# Mutations in a minibinder against a Saprospirales anti-sigma factor antagonist

The target is an anti-sigma factor antagonist from Saprospirales, or possibly one domain of it.

Target sequence: MNLNYSLAEKDGIQVLQIKDLLSEHANREIIKAVEHKLREGYASFVVDLAAVEYMNSVGLNFLLTMRARSTESGGGLVVANVSEKVKSLLDMTKLTPMFVMSTSVEQALQKVQQN

Starting binder, 72 residues: SPEPLTSREPLELVDLAERLIEGLEERGETDEEKSYEAAEELMEEKGLSPAQRKMFRALFPVFLAEARAERQ

Backbone model:
Amino acid sequence: MNLNYSLAEKDGIQVLQIKDLLSEHANREIIKAVEHKLREGYASFVVDLAAVEYMNSVGLNFLLTMRARSTESGGGLVVANVSEKVKSLLDMTKLTPMFVMSTSVEQALQKVQQN
Amino acid sequence: SPEPLTSREPLELVDLAERLIEGLEERGETDEEKSYEAAEELMEEKGLSPAQRKMFRALFPVFLAEARAERQ
Repeated sequence: MNLNYSLAEKDGIQVLQIKDLLSEHANREIIKAVEHKLREGYASFVVDLAAVEYMNSVGLNFLLTMRARSTESGGGLVVANVSEKVKSLLDMTKLTPMFVMSTSVEQALQKVQQN
Repeated sequence: SPEPLTSREPLELVDLAERLIEGLEERGETDEEKSYEAAEELMEEKGLSPAQRKMFRALFPVFLAEARAERQ
């Protein structure tokens, strides 16, 4: 078990729960785990940020990487439980329209499956 | 009309902004106007499209302010 993240399947979708996105090295390890799931044939992901109060440019890089990989594989990405501070960063950088968001993992699963 | 961004382009623009800011910090550049001039020169050097420049101009000031705050 990795203390910084968990990755588990629900309804054919990979749900990624993250504790923080502040470390470029730790984020690369998450991406490696995601790459493994992509090779197994998964293409759609839910990123659960309930534990992430704030992030910076390193976290934006991670989210955009996830978006690119899901899109390239023919799937989708939904970001669940975005805090006010994270939303503010997305708004300030004009990246908010790039992401599908939800207020819960359950809603995210429904949104990602309708694509 | 301008081509829309590909799925990779937002990530590439974030990487480009991060690298520019790292370079500015390494050479000790603290002047805001010169930092913005460097951003415009980089966009011209890289031949960014209008859509890419629009996004880079939104990213760069936020990332620059973030980097400056970390030095405080």

The target site is largely helical. Binder helix 1 lies along target S57, N61, L64 and T65, while helix 3 covers target M92 to L95 and reaches N56. All structures and binding effects described here are computed, not measured. Each step mutates the incumbent, the best design so far.

## Step 1: I to T at position 21, F to I at 63, E to A at 70

Binder F63 rests against target S57 and L60, binder E70 grazes target N56, and I21 makes no stable contact. Given these mutations, predicted binding stays about level, and they are not kept. I63 retains only target S57, suggesting that the L60 contact is dispensable.

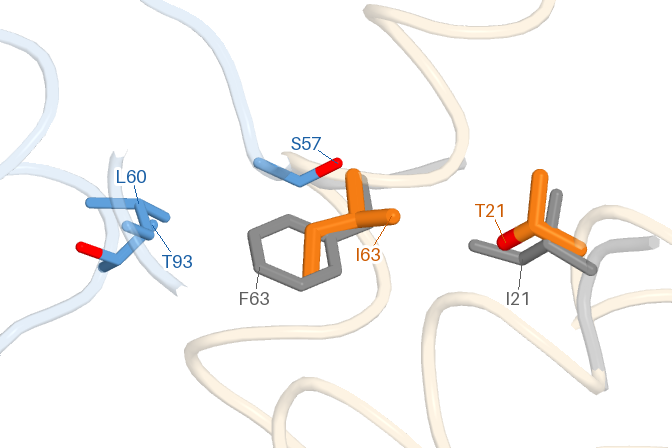
F to I at 63 and I to T at 21, with old side chains gray, new ones orange, and target S57, L60 and T93 blue. These views use one predicted model apiece and draw its polar contacts as dashes; the discussion ignores those that don't recur across predictions.

## Step 2: S to E at position 7, R to Y at 8, A to Y at 58

Binder S7 touches target T71, R8 pairs with target E72, and A58 meets target T93 and K94. In predicted binding, this set falls far behind the incumbent. No reliable pose emerges; lost charge pairing or crowding at 58 may contribute.

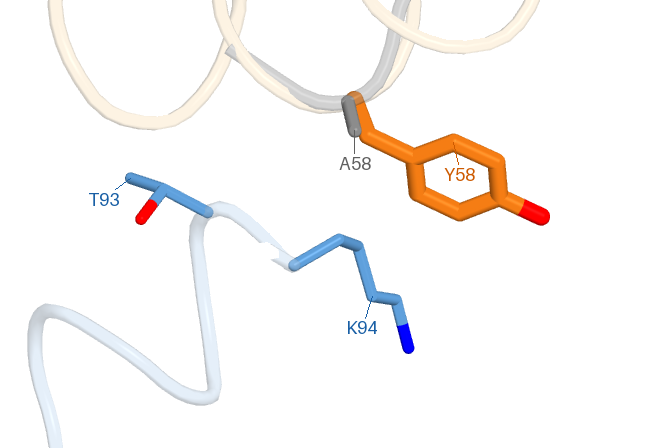
A to Y at 58, overlaid on the earlier pose, with target T93 and K94.

## Step 3: E to R at position 18

Binder E18, in helix 1, touches and hydrogen-bonds to target S57. The mutation probably leaves the binder holding much more tightly, as modelled, and is carried forward. R18 keeps those contacts and adds a salt bridge to target E24. Replacing a negative charge with a positive one near this carboxylate likely explains the gain.

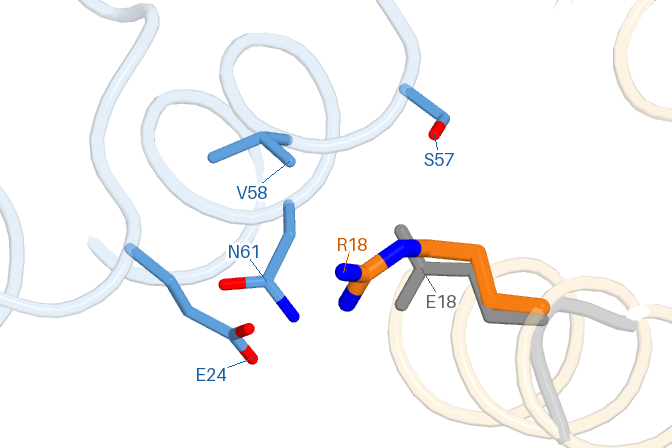
E to R at 18, with target E24, S57, V58 and N61.

## Step 4: A to D at position 58, L to N at 59, F to H at 63

These helix 3 residues contact target K94, T93 and L95, and S57 and L60, respectively. With the mutations, the modelled grip is far worse. The binder cannot be placed confidently, perhaps because polar groups suit this partly hydrophobic surface poorly.

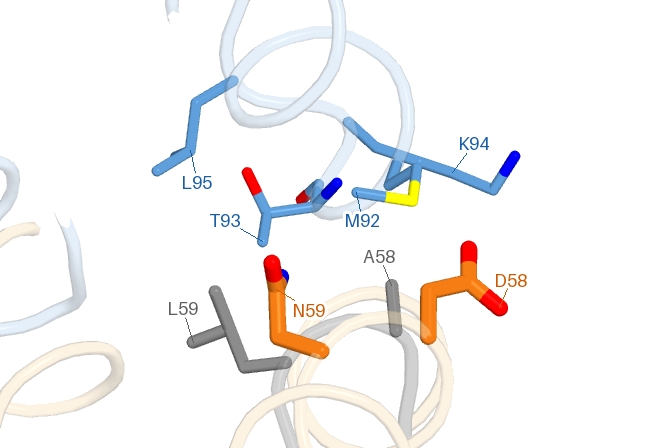
A to D at 58 and L to N at 59, overlaid on the earlier pose, with target M92 to L95.

## Step 5: A to L at position 39

Binder A39, in helix 2, has no persistent target contact. Leucine is expected to weaken the complex greatly. No dependable pose results, and contacts offer no explanation; the larger side chain might disturb the binder's own fold.

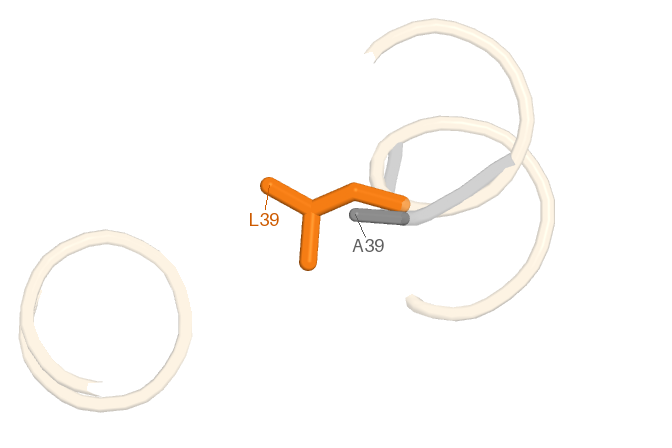
A to L at 39, overlaid on the earlier pose, with no target residue nearby.

## Step 6: E to T at position 66

Binder E66 lies against target N56 and S57, hydrogen-bonding to the serine's backbone and side chain. Given threonine, predicted binding drops sharply. T66 only brushes target Y54 and N56, and is probably too short to reproduce the glutamate's bonds.

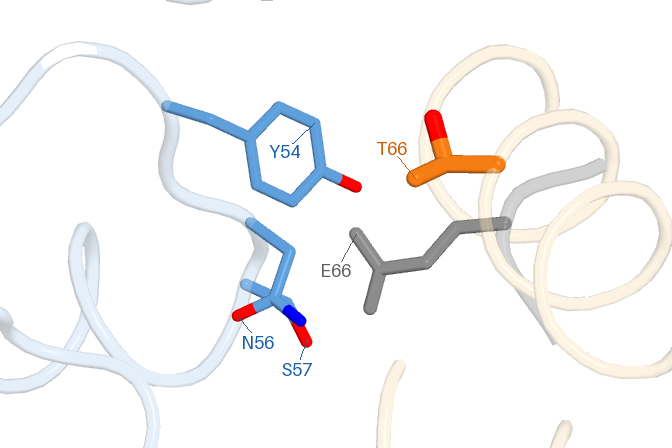
E to T at 66, with target Y54, N56 and S57.

## Step 7: A to V at position 58

Binder A58 sits against target K94. In computed binding, valine is a step backward. V58 adds contact with target T93, but binder L59 loses target L95, and R18 and E66 each lose a hydrogen bond to target S57. The branched side chain may nudge helix 3 out of place.

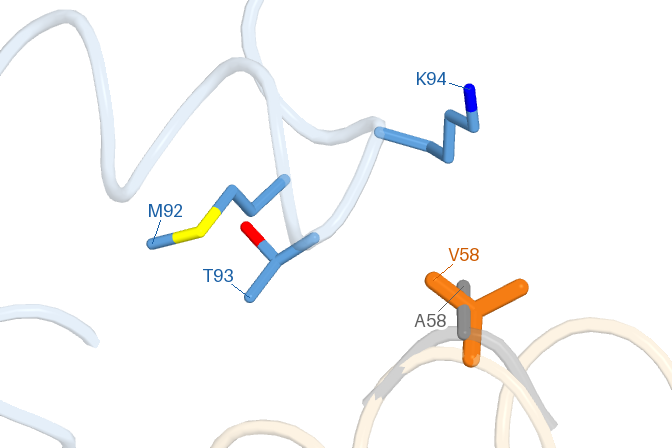
A to V at 58, with target M92, T93 and K94.

## Step 8: V to Q at position 14

Binder V14 nestles against target N61 and L64. Glutamine is predicted to leave the binder far less tightly bound. Q14 loses target L64, and binder D15 loses its hydrogen bond to target N61. Glutamine may be too long for this space.

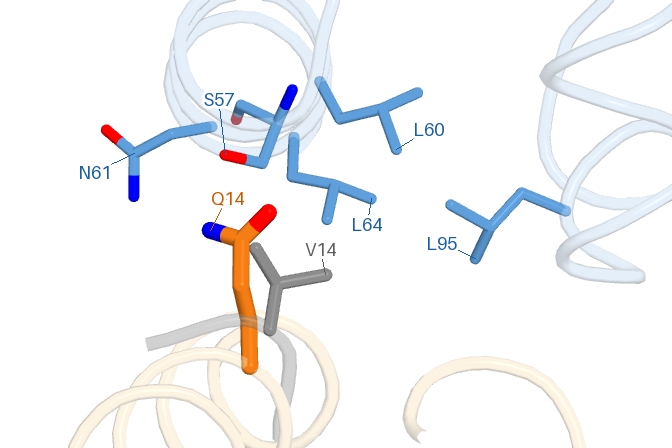
V to Q at 14, with target S57, N61 and L64.

## Step 9: D to T at position 15, M to I at 55, L to Y at 59

Binder D15 hydrogen-bonds to target N61, M55 touches target L95, and L59 covers target T93 and L95. With these mutations, the computed grip is much worse. T15 and I55 only skim the target, Y59 keeps just target T93, and helix 1 loses packing, although binder F63 gains target N56 and L89. No single mutation can be blamed.

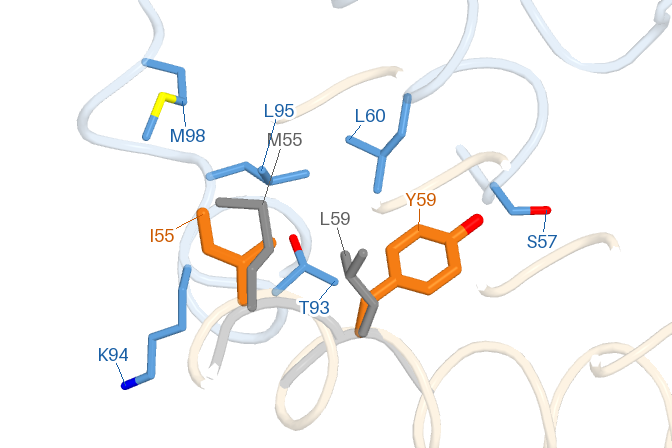
L to Y at 59 and M to I at 55, with target T93, L95 and M98.

## Step 10: R to K at position 18

Binder R18 engages target E24 and S57. Lysine is expected to weaken the complex. K18 still touches target S57 but forms neither the salt bridge nor the hydrogen bond. Charge alone seems insufficient without arginine's reach and broad guanidinium group.

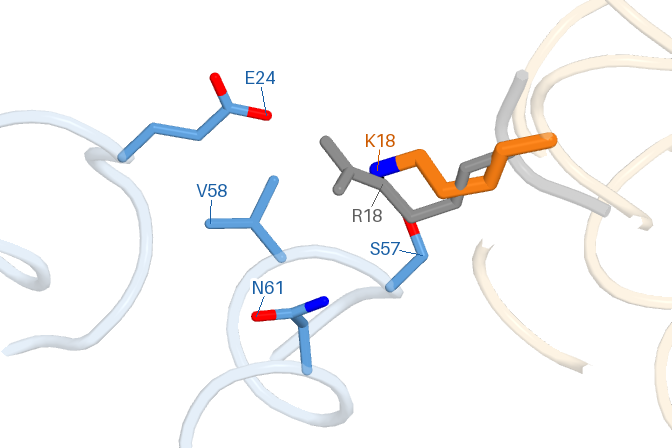
R to K at 18, with target E24 and S57.

## Step 11: E to R at position 66

Binder E66 contacts target N56 and hydrogen-bonds to target S57. Given arginine, modelled binding falls steeply. The pose shifts, and R66 meets target P97 instead. Arginine cannot accept a hydrogen bond from a backbone amide, so an anchor is plausibly lost.

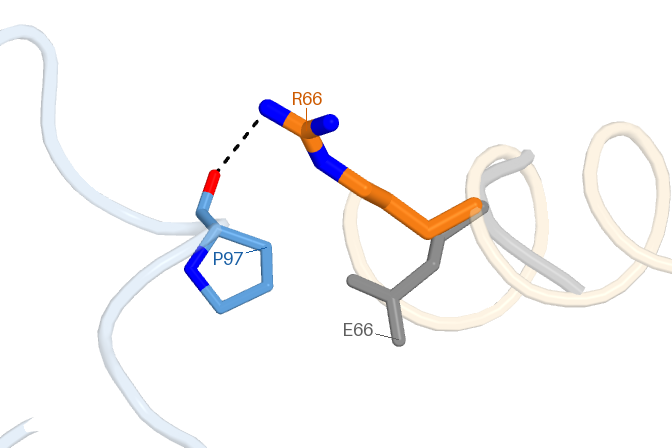
E to R at 66, with the old binder overlaid on the new pose beside target P97.

## Step 12: L to W at position 11

Binder L11 fits against target N61, L64 and T65. For predicted binding, tryptophan is a large setback. W11 loses target N61, and the links from binder R8 to target E72 and binder D15 to target N61 break. The bulky ring may displace helix 1.

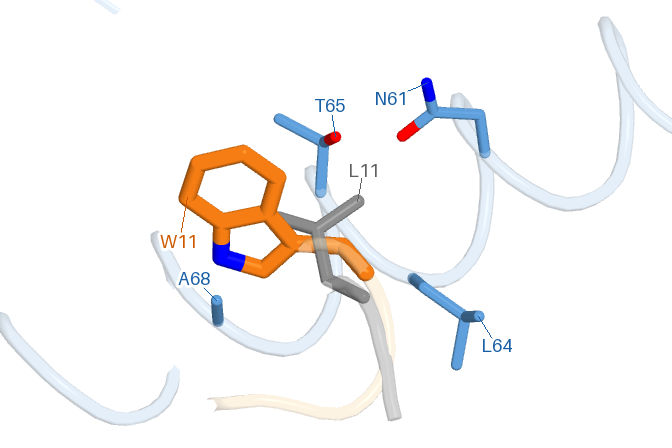
L to W at 11, with target N61, L64, T65 and A68.

## Step 13: R to F at position 8, A to E at 58, V to T at 62

Binder R8 pairs with target E72, A58 touches target K94, and V62 rests on target M92 and T93. The set is predicted to leave binding much looser. In a different pose, F8 has no stable partner, E58 meets target T71 and T62 meets target M98. The individual effects cannot be separated.

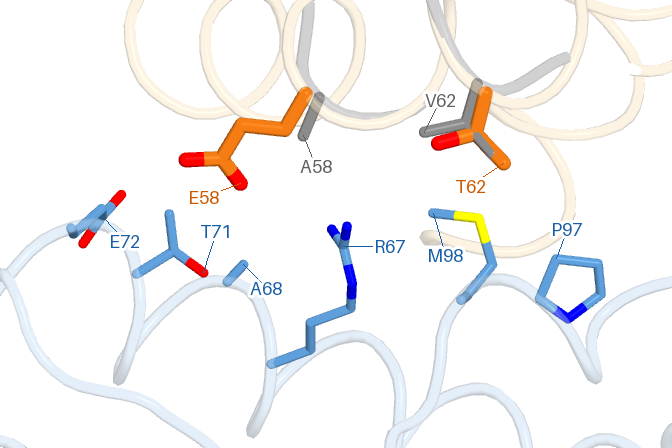
A to E at 58 and V to T at 62, with the old binder overlaid on the new pose near target T71 and M98.

## Step 14: E to P at position 70

In the incumbent, binder E70 hydrogen-bonds to target N56. With proline, the modelled grip is about the same, and the incumbent stays. P70 makes no lasting contact, so this bond near the binder's end appears expendable.

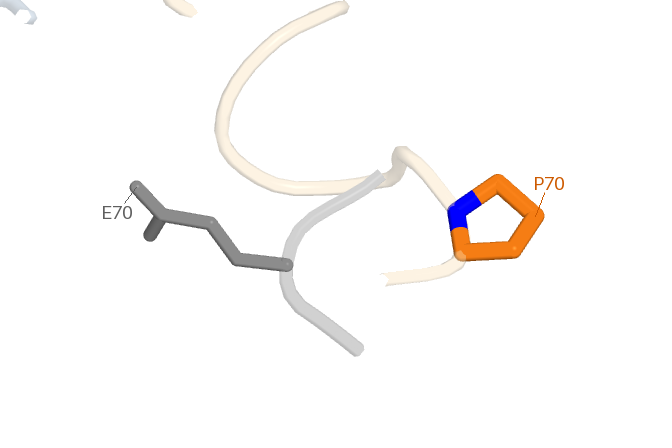
E to P at 70, with the old binder overlaid on the new pose and no target residue nearby.

## Step 15: D to R at position 15, P to A at 61, R to A at 71

Of these binder residues, only D15 engages the target, hydrogen-bonding to its N61. The mutations are expected to leave the complex about as stable, and are not kept. R15 bonds to target N61 and T65, while R18 loses its bond to target S57, possibly an even trade.

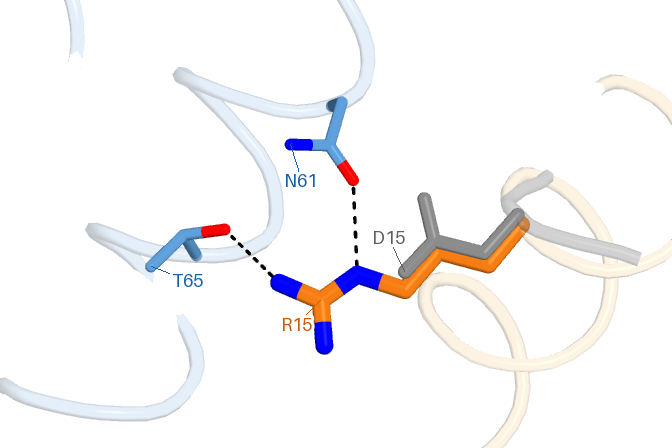
D to R at 15, with target N61 and T65.

## Step 16: R to Q at position 27, E to A at 33, E to D at 44

These residues in binder helices 1 and 2 lack stable target contacts. Given the mutations, predicted binding stays roughly level, and the incumbent stands. The replacements also lack contacts, which likely explains the indifference.

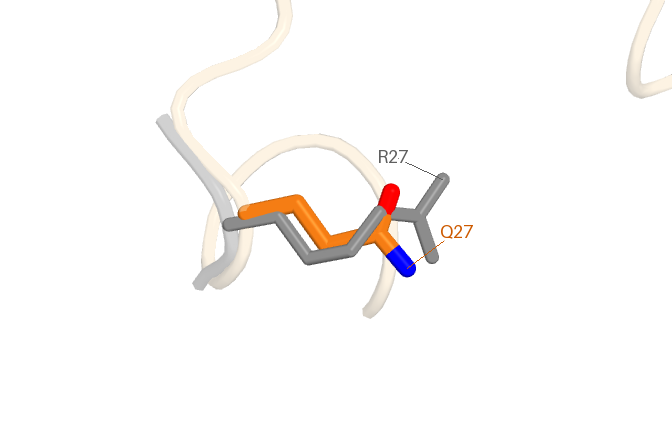
R to Q at 27, with no target residue nearby.

## Step 17: S to E at position 7, M to F at 55, V to N at 62

Binder S7, in a loop, touches target T71 and bonds through its backbone to target R67. M55 meets target L95, and V62 meets target M92 and T93. In computed binding, the set is a major loss. E7 gains a salt bridge to target R67 and F55 keeps target L95, but N62 only grazes its neighbours. Lost nonpolar packing at 62 is a plausible, unisolated cause.

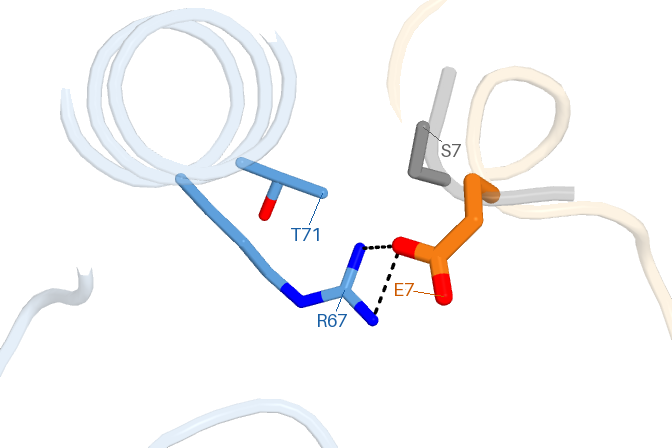
S to E at 7, with target R67 and T71.

## Step 18: L to Q at position 11, V to N at 14, L to Y at 59

Binder L11 and V14 share target N61 and L64, with L11 also reaching target T65; L59 covers target T93 and L95. The set is predicted to leave the binder more tightly bound, and is carried forward.

Q11 and N14 still lie against target N61 and L64, and both hydrogen-bond to N61, Q11 through its backbone. N14 also bonds to the target S57 backbone, and Y59 preserves leucine's contacts. Binder S7 trades its bond to target R67 for one to E72, while M55 loses target L95. Asparagine may fit where the longer glutamine did not, but no mutation earns the credit alone.

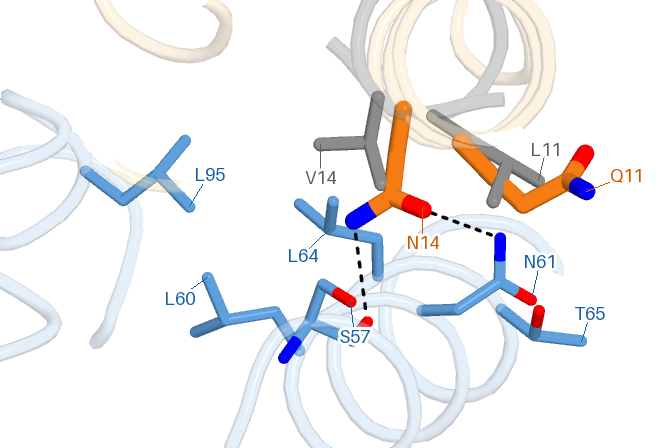
V to N at 14 and L to Q at 11, with target S57, N61, L64 and T65.

## The resulting design

The step 18 design is best overall, with far better predicted binding than the start. It carries L to Q at position 11, V to N at 14, E to R at 18 and L to Y at 59.

Final binder: SPEPLTSREPQELNDLARRLIEGLEERGETDEEKSYEAAEELMEEKGLSPAQRKMFRAYFPVFLAEARAERQ

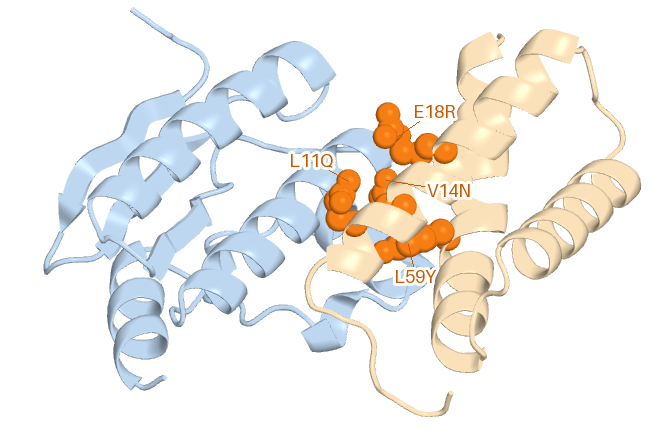
The final complex, with the target pale blue, the binder pale orange and the mutated side chains as orange spheres.

## What the target wants

On binder helix 1, the predictions favor arginine at 18, reaching target E24, over lysine or glutamate. Around target N61 and L64, they favor moderately sized residues that both pack and hydrogen-bond, namely Q11 and N14, tested together with Y59. Binder R8 pairs with target E72, though it is never mutated alone.

On helix 3, they favor glutamate at 66 to bond with target S57, and a small alanine at 58. Combined mutations suggest leucine or tyrosine at 59 and valine at 62 against target M92, T93 and L95. Binder position 70 and most tested positions away from the interface appear tolerant.

The predictions disfavor tryptophan at 11, glutamine at 14, valine at 58, threonine or arginine at 66, and leucine at 39, even though that position lies outside the interface.